Nanobody substitutions against an Enterobacteriaceae DUF4222 domain-containing protein

The site on this DUF4222 domain-containing protein posed a mixed chemical problem. A strand offered backbone hydrogen-bonding groups, a glutamate and a phenylalanine, while neighbouring loops combined nonpolar side chains with polar amides. A binder had to cover the greasy surfaces without leaving buried polar groups unpaired.

Target sequence: MKKHSEDILDGYVIETQFRGEKSHPVCIHRVKFTNGKFALIRSVANGCFIPGTVLRREKPGWLMNNANINLLPFEYISEIESERRFQED

Starting nanobody: AVQLQASGGGFVQPGGSLRLSCAASGFTGSIAIMGWFRQAPGKEREFVSAIIVDLGLTYYADSVKGRFTISRDNSKNTVYLQMNSLRAEDTATYYCAAATNRSLTMSKFDYWGQGTQVTVSS

Predicted starting complex, target first:
Amino acid sequence: MKKHSEDILDGYVIETQFRGEKSHPVCIHRVKFTNGKFALIRSVANGCFIPGTVLRREKPGWLMNNANINLLPFEYISEIESERRFQED
Amino acid sequence: AVQLQASGGGFVQPGGSLRLSCAASGFTGSIAIMGWFRQAPGKEREFVSAIIVDLGLTYYADSVKGRFTISRDNSKNTVYLQMNSLRAEDTATYYCAAATNRSLTMSKFDYWGQGTQVTVSS
């Protein structure tokens, strides 16, 4: 049986912004998931995701370009909360 | 007035190389990011590459990683895109863009050049 598309969890990076000082740059990403939830995912600056990047859930981890990647811890939040927190420093 | 002038496009066979240049003028403040976008006929404009000016960090679309290299002349507000191993699907108008904030999101790039055509064909 084919899985329904709602059973596949993909996160789409929609916004990327660099934060922090030059000596310790970080990135914050606002990610929209196919289940309607959002997240703010942080990374070190050298590992930032560009907008349009797709992160696929493949328990226990995540894939990008069909390769395993490690994501820093994050929580699922609403669209409105993601927008609000993304504007914070 | 702020201007971005893109140049270096042309016709090239598959496997060939081109180097694009984008010169920025009229800026009195800080440019945070300079980058390249492209648009093929009938397609949406898409991200190609960017450089974070004060950090020197570079980013690439997956479709161009390993083939394209973005760089900046530290003494000038000029960025370059070295395009190697060109393919037919790289055919597009290439636009230089700049942002004064630290965002890679296309809608956050406030300054755009007129574009330079790259055509990859036998």
């Amino acid at each position: 049986m084919k899985k329904h598309s709602e059973d596949i969890l993909d996160g789409y990076v929609i916004e990327t912004q660099f934060r922090g000082e030059k000596s310790h740059p970080v990135c914050i990403h606002r990610v929209k998931f196919t289940n309607g939830k959002f997240a703010l995912i942080r990374s070190v600056a050298n590992g930032c995701f560009i907008p349009g990047t797709v992160l696929r859930r493949e328990k226990p981890g995540w894939l990008m370009n069909n390769a395993n990647i490690n994501l820093l811890p994050f929580e699922y939040i609403s669209e409105i909360e993601s927008e609000r927190r993304f504007q914070e420093d | 007035a702020v201007q971005l002038q893109a140049s270096g496009g042309g016709f090239v066979q598959p496997g060939g190389s081109l180097r694009l240049s984008c010169a920025a003028s009229g800026f009195t403040g800080s440019i945070a990011i300079m980058g390249w976008f492209r648009q093929a006929p009938g397609k949406e404009r898409e991200f190609v590459s960017a450089i974070i000016v004060d950090l020197g960090l570079t980013y690439y679309a997956d479709s161009v990683k390993g083939r394209f290299t973005i760089s900046r002349d530290n003494s000038k507000n000029t960025v370059y895109l070295q395009m190697n191993s060109l393919r037919a699907e790289d055919t597009a108008t290439y636009y230089c863009a700049a942002a004064t904030n630290r965002s890679l999101t296309m809608s956050k790039f406030d300054y755009w050049g007129q574009g330079t055509q790259v055509t990859v064909s036998s």

All structures and binding effects here were model predictions, and experiments might show otherwise. Numbering ran sequentially along each chain, following no antibody scheme, and residues belong to the binder unless marked as the target's. Each mutant was built on, and compared with, the current lead, initially the starting nanobody.

In silico, R102G in CDR3 left affinity about the same. Arginine had packed against target F18 and hydrogen-bonded to the backbone of target G20. Glycine lost both contacts, but kept the backbone pairing with target F18 and bonded through its own backbone to target Q17. The side chain appeared dispensable, though the substitution was not kept.

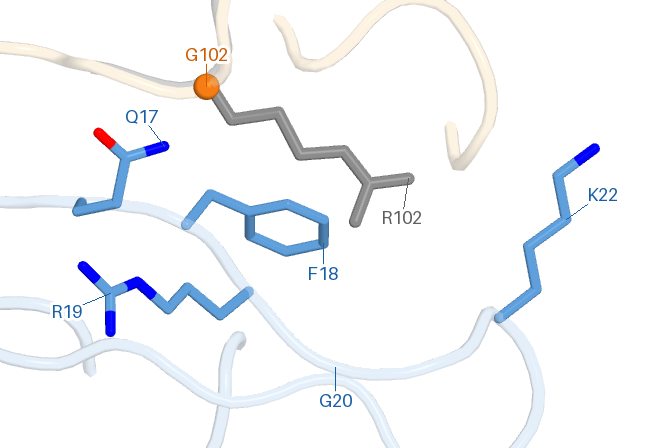
R102G beside target Q17, F18 and G20, with the old side chain gray, the new residue orange and the target blue. Here and below, any dashes link polar atoms that lie close in one sampled model; the text goes by what most predictions agree on, which may be fewer bonds.

According to the prediction, Y59A with R102V made the binder far worse at holding the target. No reliable pose emerged. In CDR2, Y59 had lain against target F18 and C48 and hydrogen-bonded to the backbone of target A45. Losing that ring was a plausible cause, although valine may have contributed.

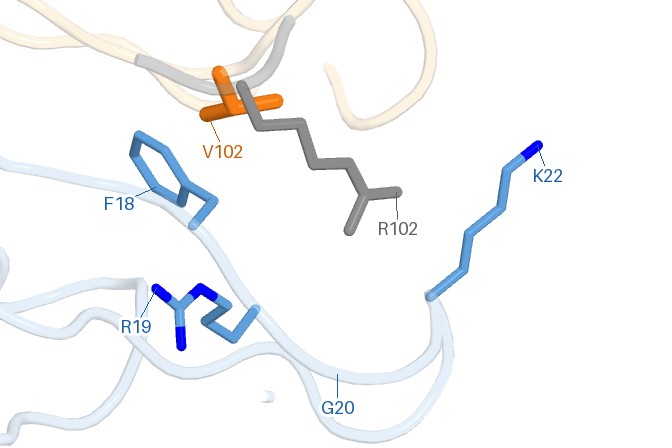
R102V laid onto the earlier pose, near target F18 and G20.

Following M34E and L57Y, the complex showed improved predicted binding, and this mutant became the current lead. In CDR2, L57 had only grazed target A45, whereas tyrosine spread across target F18, P25, A45 and N46. Position 34 in CDR1 made no lasting contact either way. The broader ring seemed the likelier contributor, but the substitutions were not separated.

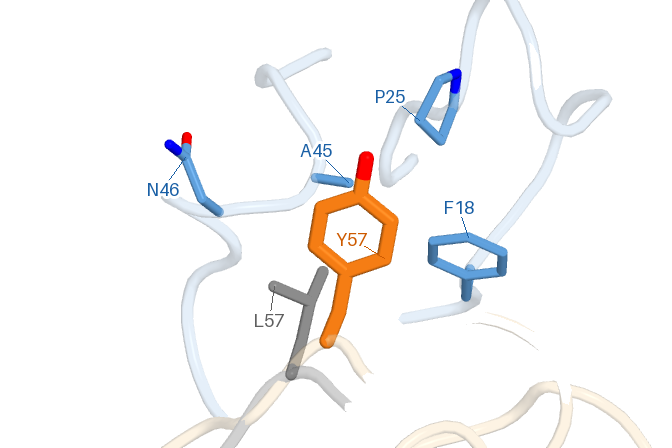
L57Y with target F18, P25, A45 and N46.

The CDR3 substitution L104Y was predicted to weaken binding greatly. Leucine had both packed against target T16 and paired with its backbone, and the mutant could not be placed with confidence. A larger, rigid ring perhaps did not fit where the two backbones met.

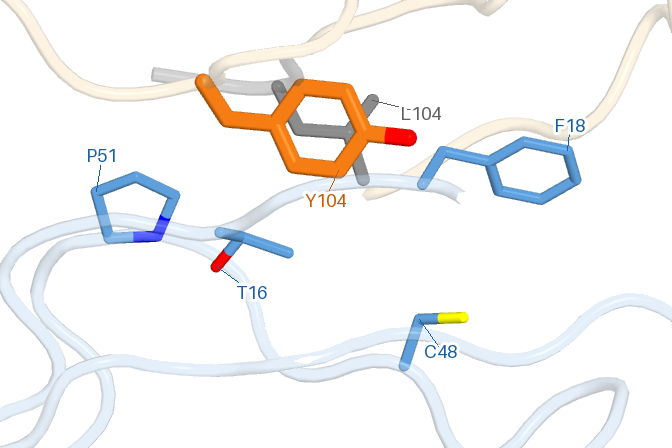
L104Y with target T16, F18, C48 and P51.

In silico, Y57N with R102D sharply lowered affinity, leaving no dependable pose. Asparagine removed the ring that had covered target F18 and P25, and aspartate put a short acid where arginine had lain along target F18. Either could have cost nonpolar contact.

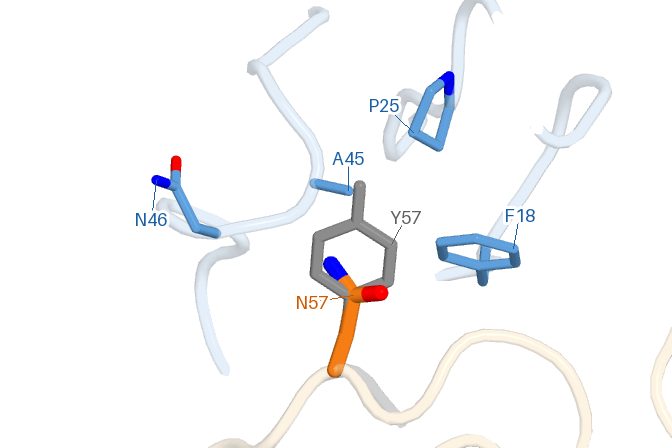
Y57N laid onto the earlier pose, near target F18, P25, A45 and N46.

According to the prediction, Y57F made the binder about equally good at holding the target, and tyrosine stayed. Phenylalanine still covered target F18, P25 and A45, losing only target N46. This suggested that the ring mattered more than its hydroxyl.

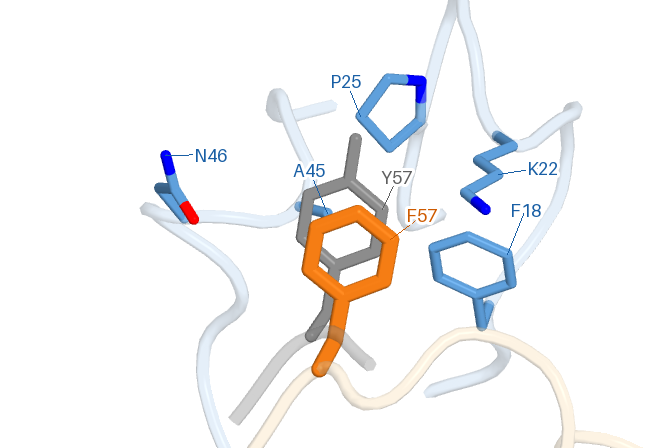
Y57F with target F18, P25, A45 and N46.

Following S103G and L104K, modelled binding was severely impaired, and the pose was uncertain. Leucine's packing on target T16 may have been poorly replaced by a charged lysine, which is costly to bury. Glycine could also have loosened the loop beside it.

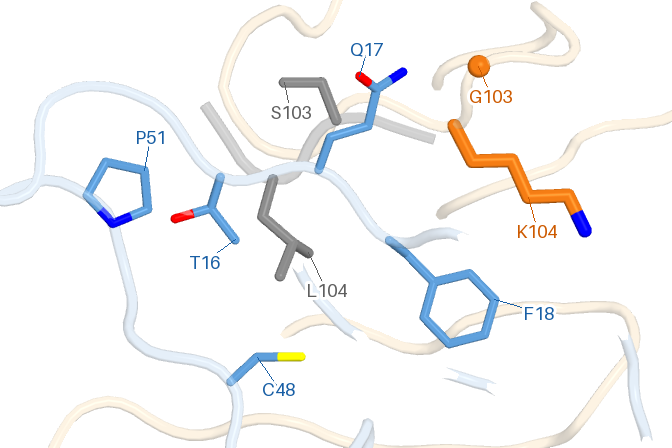
S103G and L104K laid onto the earlier pose, near target T16, Q17 and F18.

The CDR3 pair N101T and R102G was predicted to strengthen binding, and both were carried forward. Position 101 had no persistent contact before or after. Glycine kept the backbone bond to target F18 while shedding arginine's other contacts, so the contacts did not explain the gain. Since R102G alone had been neutral in the starting nanobody, threonine or the combination may have favored a suitable loop shape.

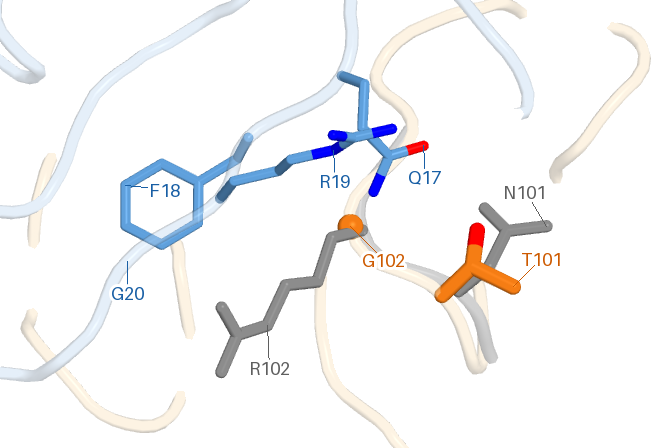
N101T and R102G with target Q17, F18, R19 and G20.

In silico, L55K with S103M lowered affinity steeply, and no trustworthy pose remained. L55 in CDR2 had rested on target F18, K22 and P25, while S103 only brushed target T16 and Q17. A new positive charge near target K22 may have been unfavorable, as may methionine's added bulk.

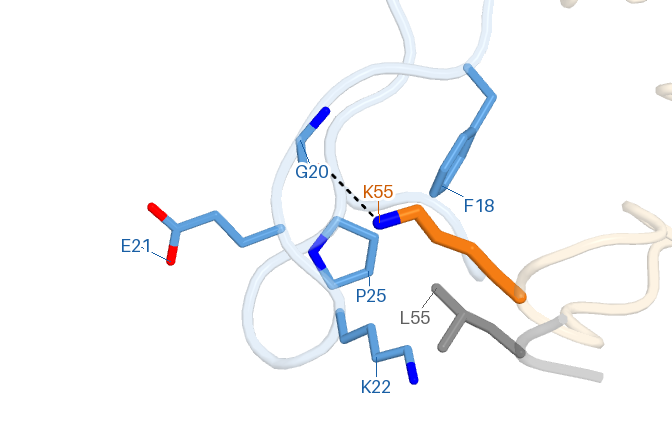
L55K with target F18, K22 and P25.

According to the prediction, I52F in CDR2 made the binder much worse at holding the target. Isoleucine had packed against target F18, and the mutant found no convincing placement. Aromatic rings often pair well, but this space probably suited only a more compact side chain.

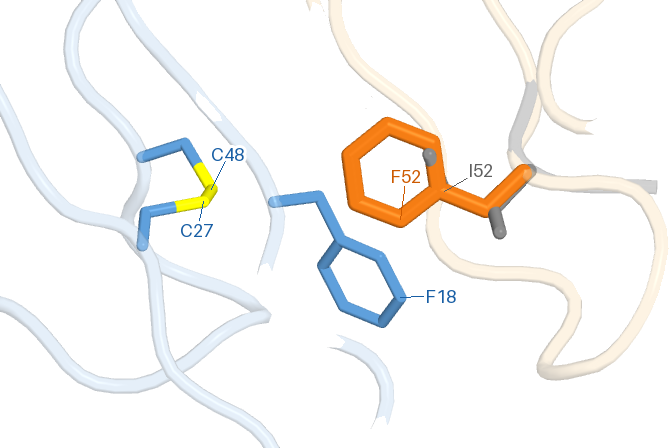
I52F with target F18, C27 and C48.

Following L55Y, the complex showed improved computed binding, and the mutant became the current lead. Tyrosine kept leucine's contact with target F18, gave up target K22 and P25, and instead packed against target G20 and hydrogen-bonded to its backbone. Glycine leaves its backbone accessible, which likely suited a ring with a polar tip.

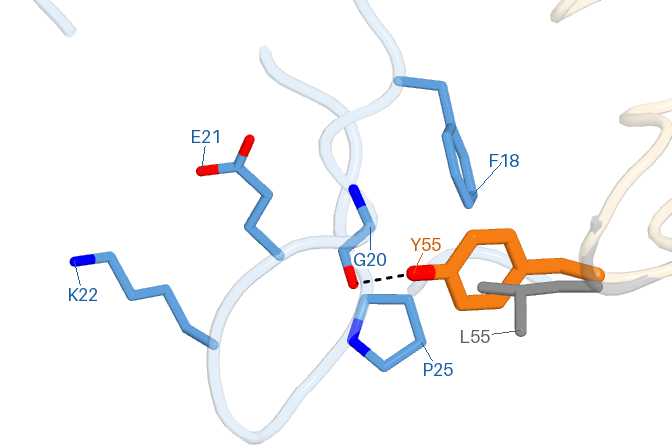
L55Y with target F18, G20, K22 and P25.

The CDR3 pair G102N and L104P was predicted to weaken binding drastically, with no reliable pose. These positions had paired with the backbone of target F18 and T16, respectively. Proline lacks an amide hydrogen and restricts the chain, so it could have broken that pairing, though asparagine's share was unknown.

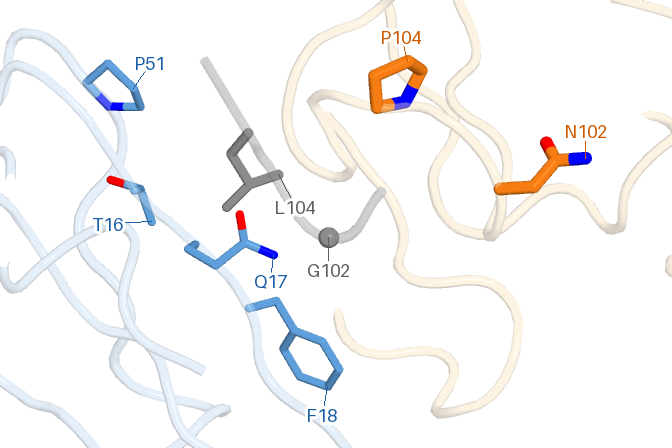
G102N and L104P laid onto the earlier pose, near target T16, Q17 and F18.

In silico, Y55T, Y57F, Y59R and G102Q together greatly lowered affinity. The complex could not be modelled confidently. Y57F had been tolerated alone, so suspicion fell more on the other substitutions, especially the loss of the tyrosines bonded to the backbone of target G20 and A45.

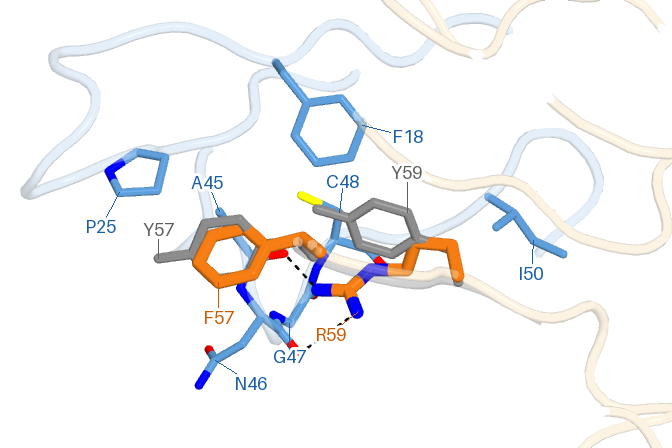
Y59R and Y57F with target F18, P25, A45 and C48.

According to the prediction, I33A, K108R, F109Y and D110K made the binder better at holding the target, and all were kept. K108 had scarcely reached target E15, whereas arginine, with its broad guanidinium group, formed a salt bridge to it. T101 also gained a hydrogen bond to target Q17. Positions 33, 109 and 110 made no sustained contact before or after. The new polar contacts offered an explanation, but no single substitution could be credited.

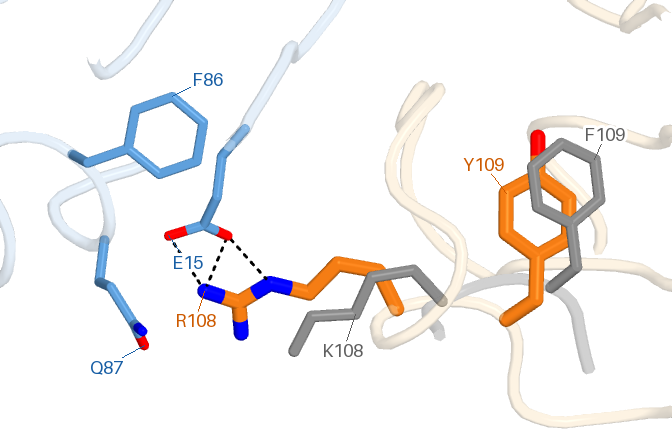
K108R and F109Y with target E15, F86 and Q87.

Following I52Y, Y55H, Y57W and T105L, predicted binding was badly impaired, and the pose shifted. Y52 reached target T16 and P51, but H55 lost target G20, and W57 left target P25, A45 and N46 for target C48 and I50. L105 traded threonine's contacts with target E15 and T16 for target I14. Framework F47 lost target I50, and Y59 lost target A45 and C48. The larger rings may have pushed the binder out of register.

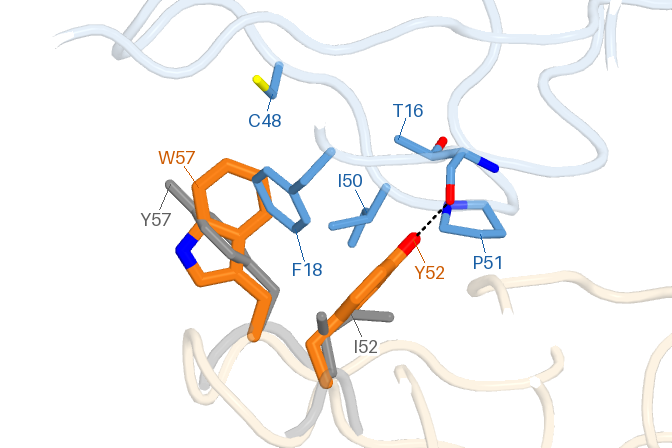
Y57W and I52Y near target T16, F18, C48 and I50, with the old binder laid onto the new pose.

The combination Y57L, T101N, G102K and R108K was predicted to weaken binding greatly. Leucine only skimmed target P25 and A45, and both the hydrogen bond to target Q17 and the salt bridge to target E15 faded to glancing contacts. New packing of K102 and Y59 against target F18 apparently could not compensate.

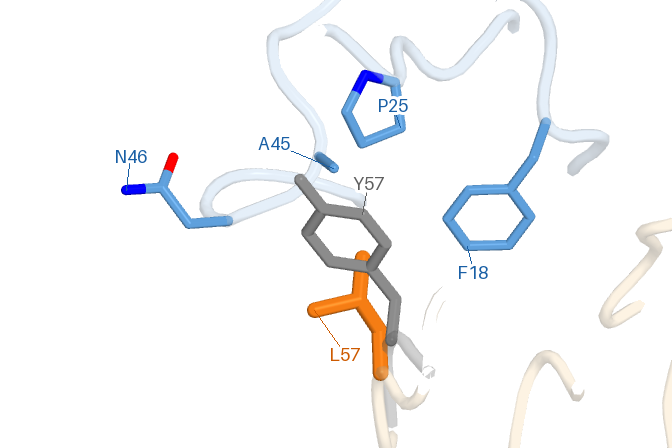
Y57L with target F18, P25, A45 and N46.

In silico, Y59F, L104F, T105Q and R108K lowered affinity severely and gave no credible pose. F59 lacked the hydroxyl for bonding to target A45, and the residues that had held target E15 and T16 were all replaced. The ring at 104 recalled L104Y, although the causes could not be separated.

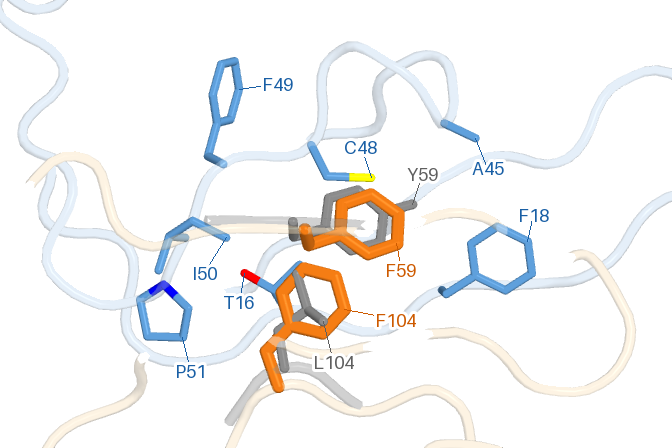
Y59F and L104F with target T16, F18, A45 and C48.

According to the prediction, T101Y with L104N made the binder worse at holding the target. In a shifted pose, Y101 packed against target Q17 and F86 in place of threonine's hydrogen bond. N104 touched target P51, having lost leucine's packing and backbone bond at target T16. The added aromatic contact seemingly did not repay the disrupted strand pairing.

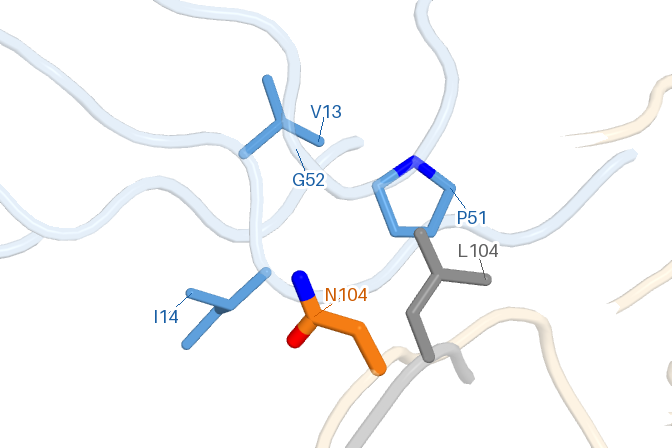
L104N near target I14 and P51, with the old binder laid onto the new pose.

Following Y55F, Y57F, G102R and R108K, modelled binding was strongly impaired. Both phenylalanines still met target F18, R102 packed there too, and K108 retained the salt bridge to target E15. However, position 55 lost its hydrogen bond to target G20, position 57 left target A45 and N46, and T101 lost its bond to target Q17. Covering target F18 appeared insufficient without the surrounding contacts.

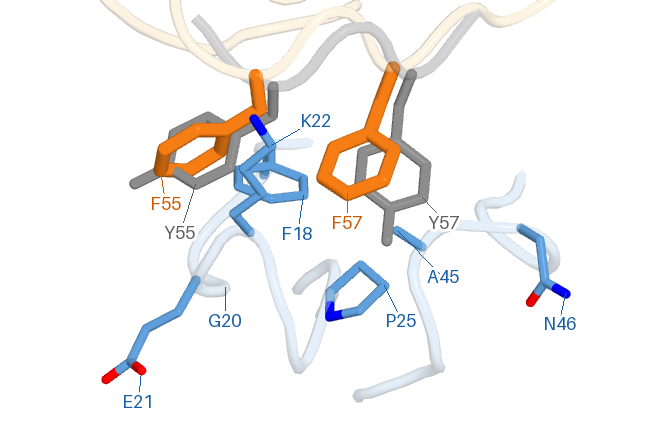
Y55F and Y57F with target F18, G20, K22, P25 and A45.

The best design overall carried I33A, M34E, L55Y, L57Y, N101T, R102G, K108R, F109Y and D110K. It was predicted to bind far better than the starting nanobody, with a confidently modelled interface.

Final sequence: AVQLQASGGGFVQPGGSLRLSCAASGFTGSIAAEGWFRQAPGKEREFVSAIIVDYGYTYYADSVKGRFTISRDNSKNTVYLQMNSLRAEDTATYYCAAATTGSLTMSRYKYWGQGTQVTVSS

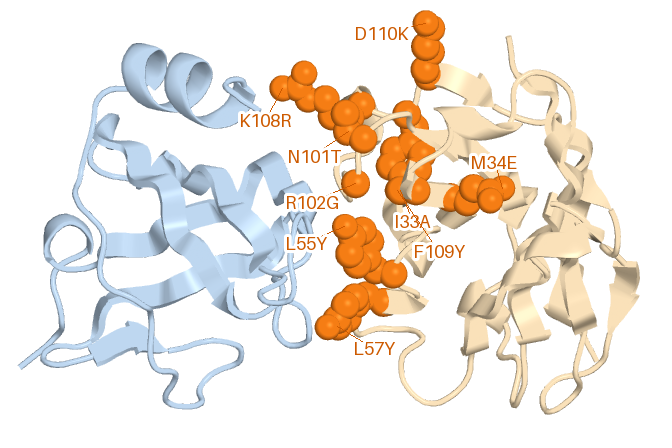
The final complex, with the target pale blue, the binder pale orange and side chains that differ from the start as orange spheres.

The predictions favored a CDR2 that surrounded target F18 with a compact isoleucine at 52 and aromatic rings at 55 and 57. Tyrosine suited 55 and 59, where it could bond to the backbone of target G20 and A45, while either tyrosine or phenylalanine served at 57. Framework F47 and D62 met target I50 and N65 but were never varied.

In CDR3, the predictions favored backbone pairing with the target strand through 102 and 104, with no side chain needed at 102 and leucine retained at 104. Threonines at 101 and 105 supplied hydrogen bonds, and arginine at 108 met target E15, though evidence for these came only from combined substitutions. The clearest things to avoid were aromatic bulk at 52 or 104. Less directly, the predictions also argued against polar residues or proline at 104, lysine at 55, and stripping the rings from 55, 57 or 59.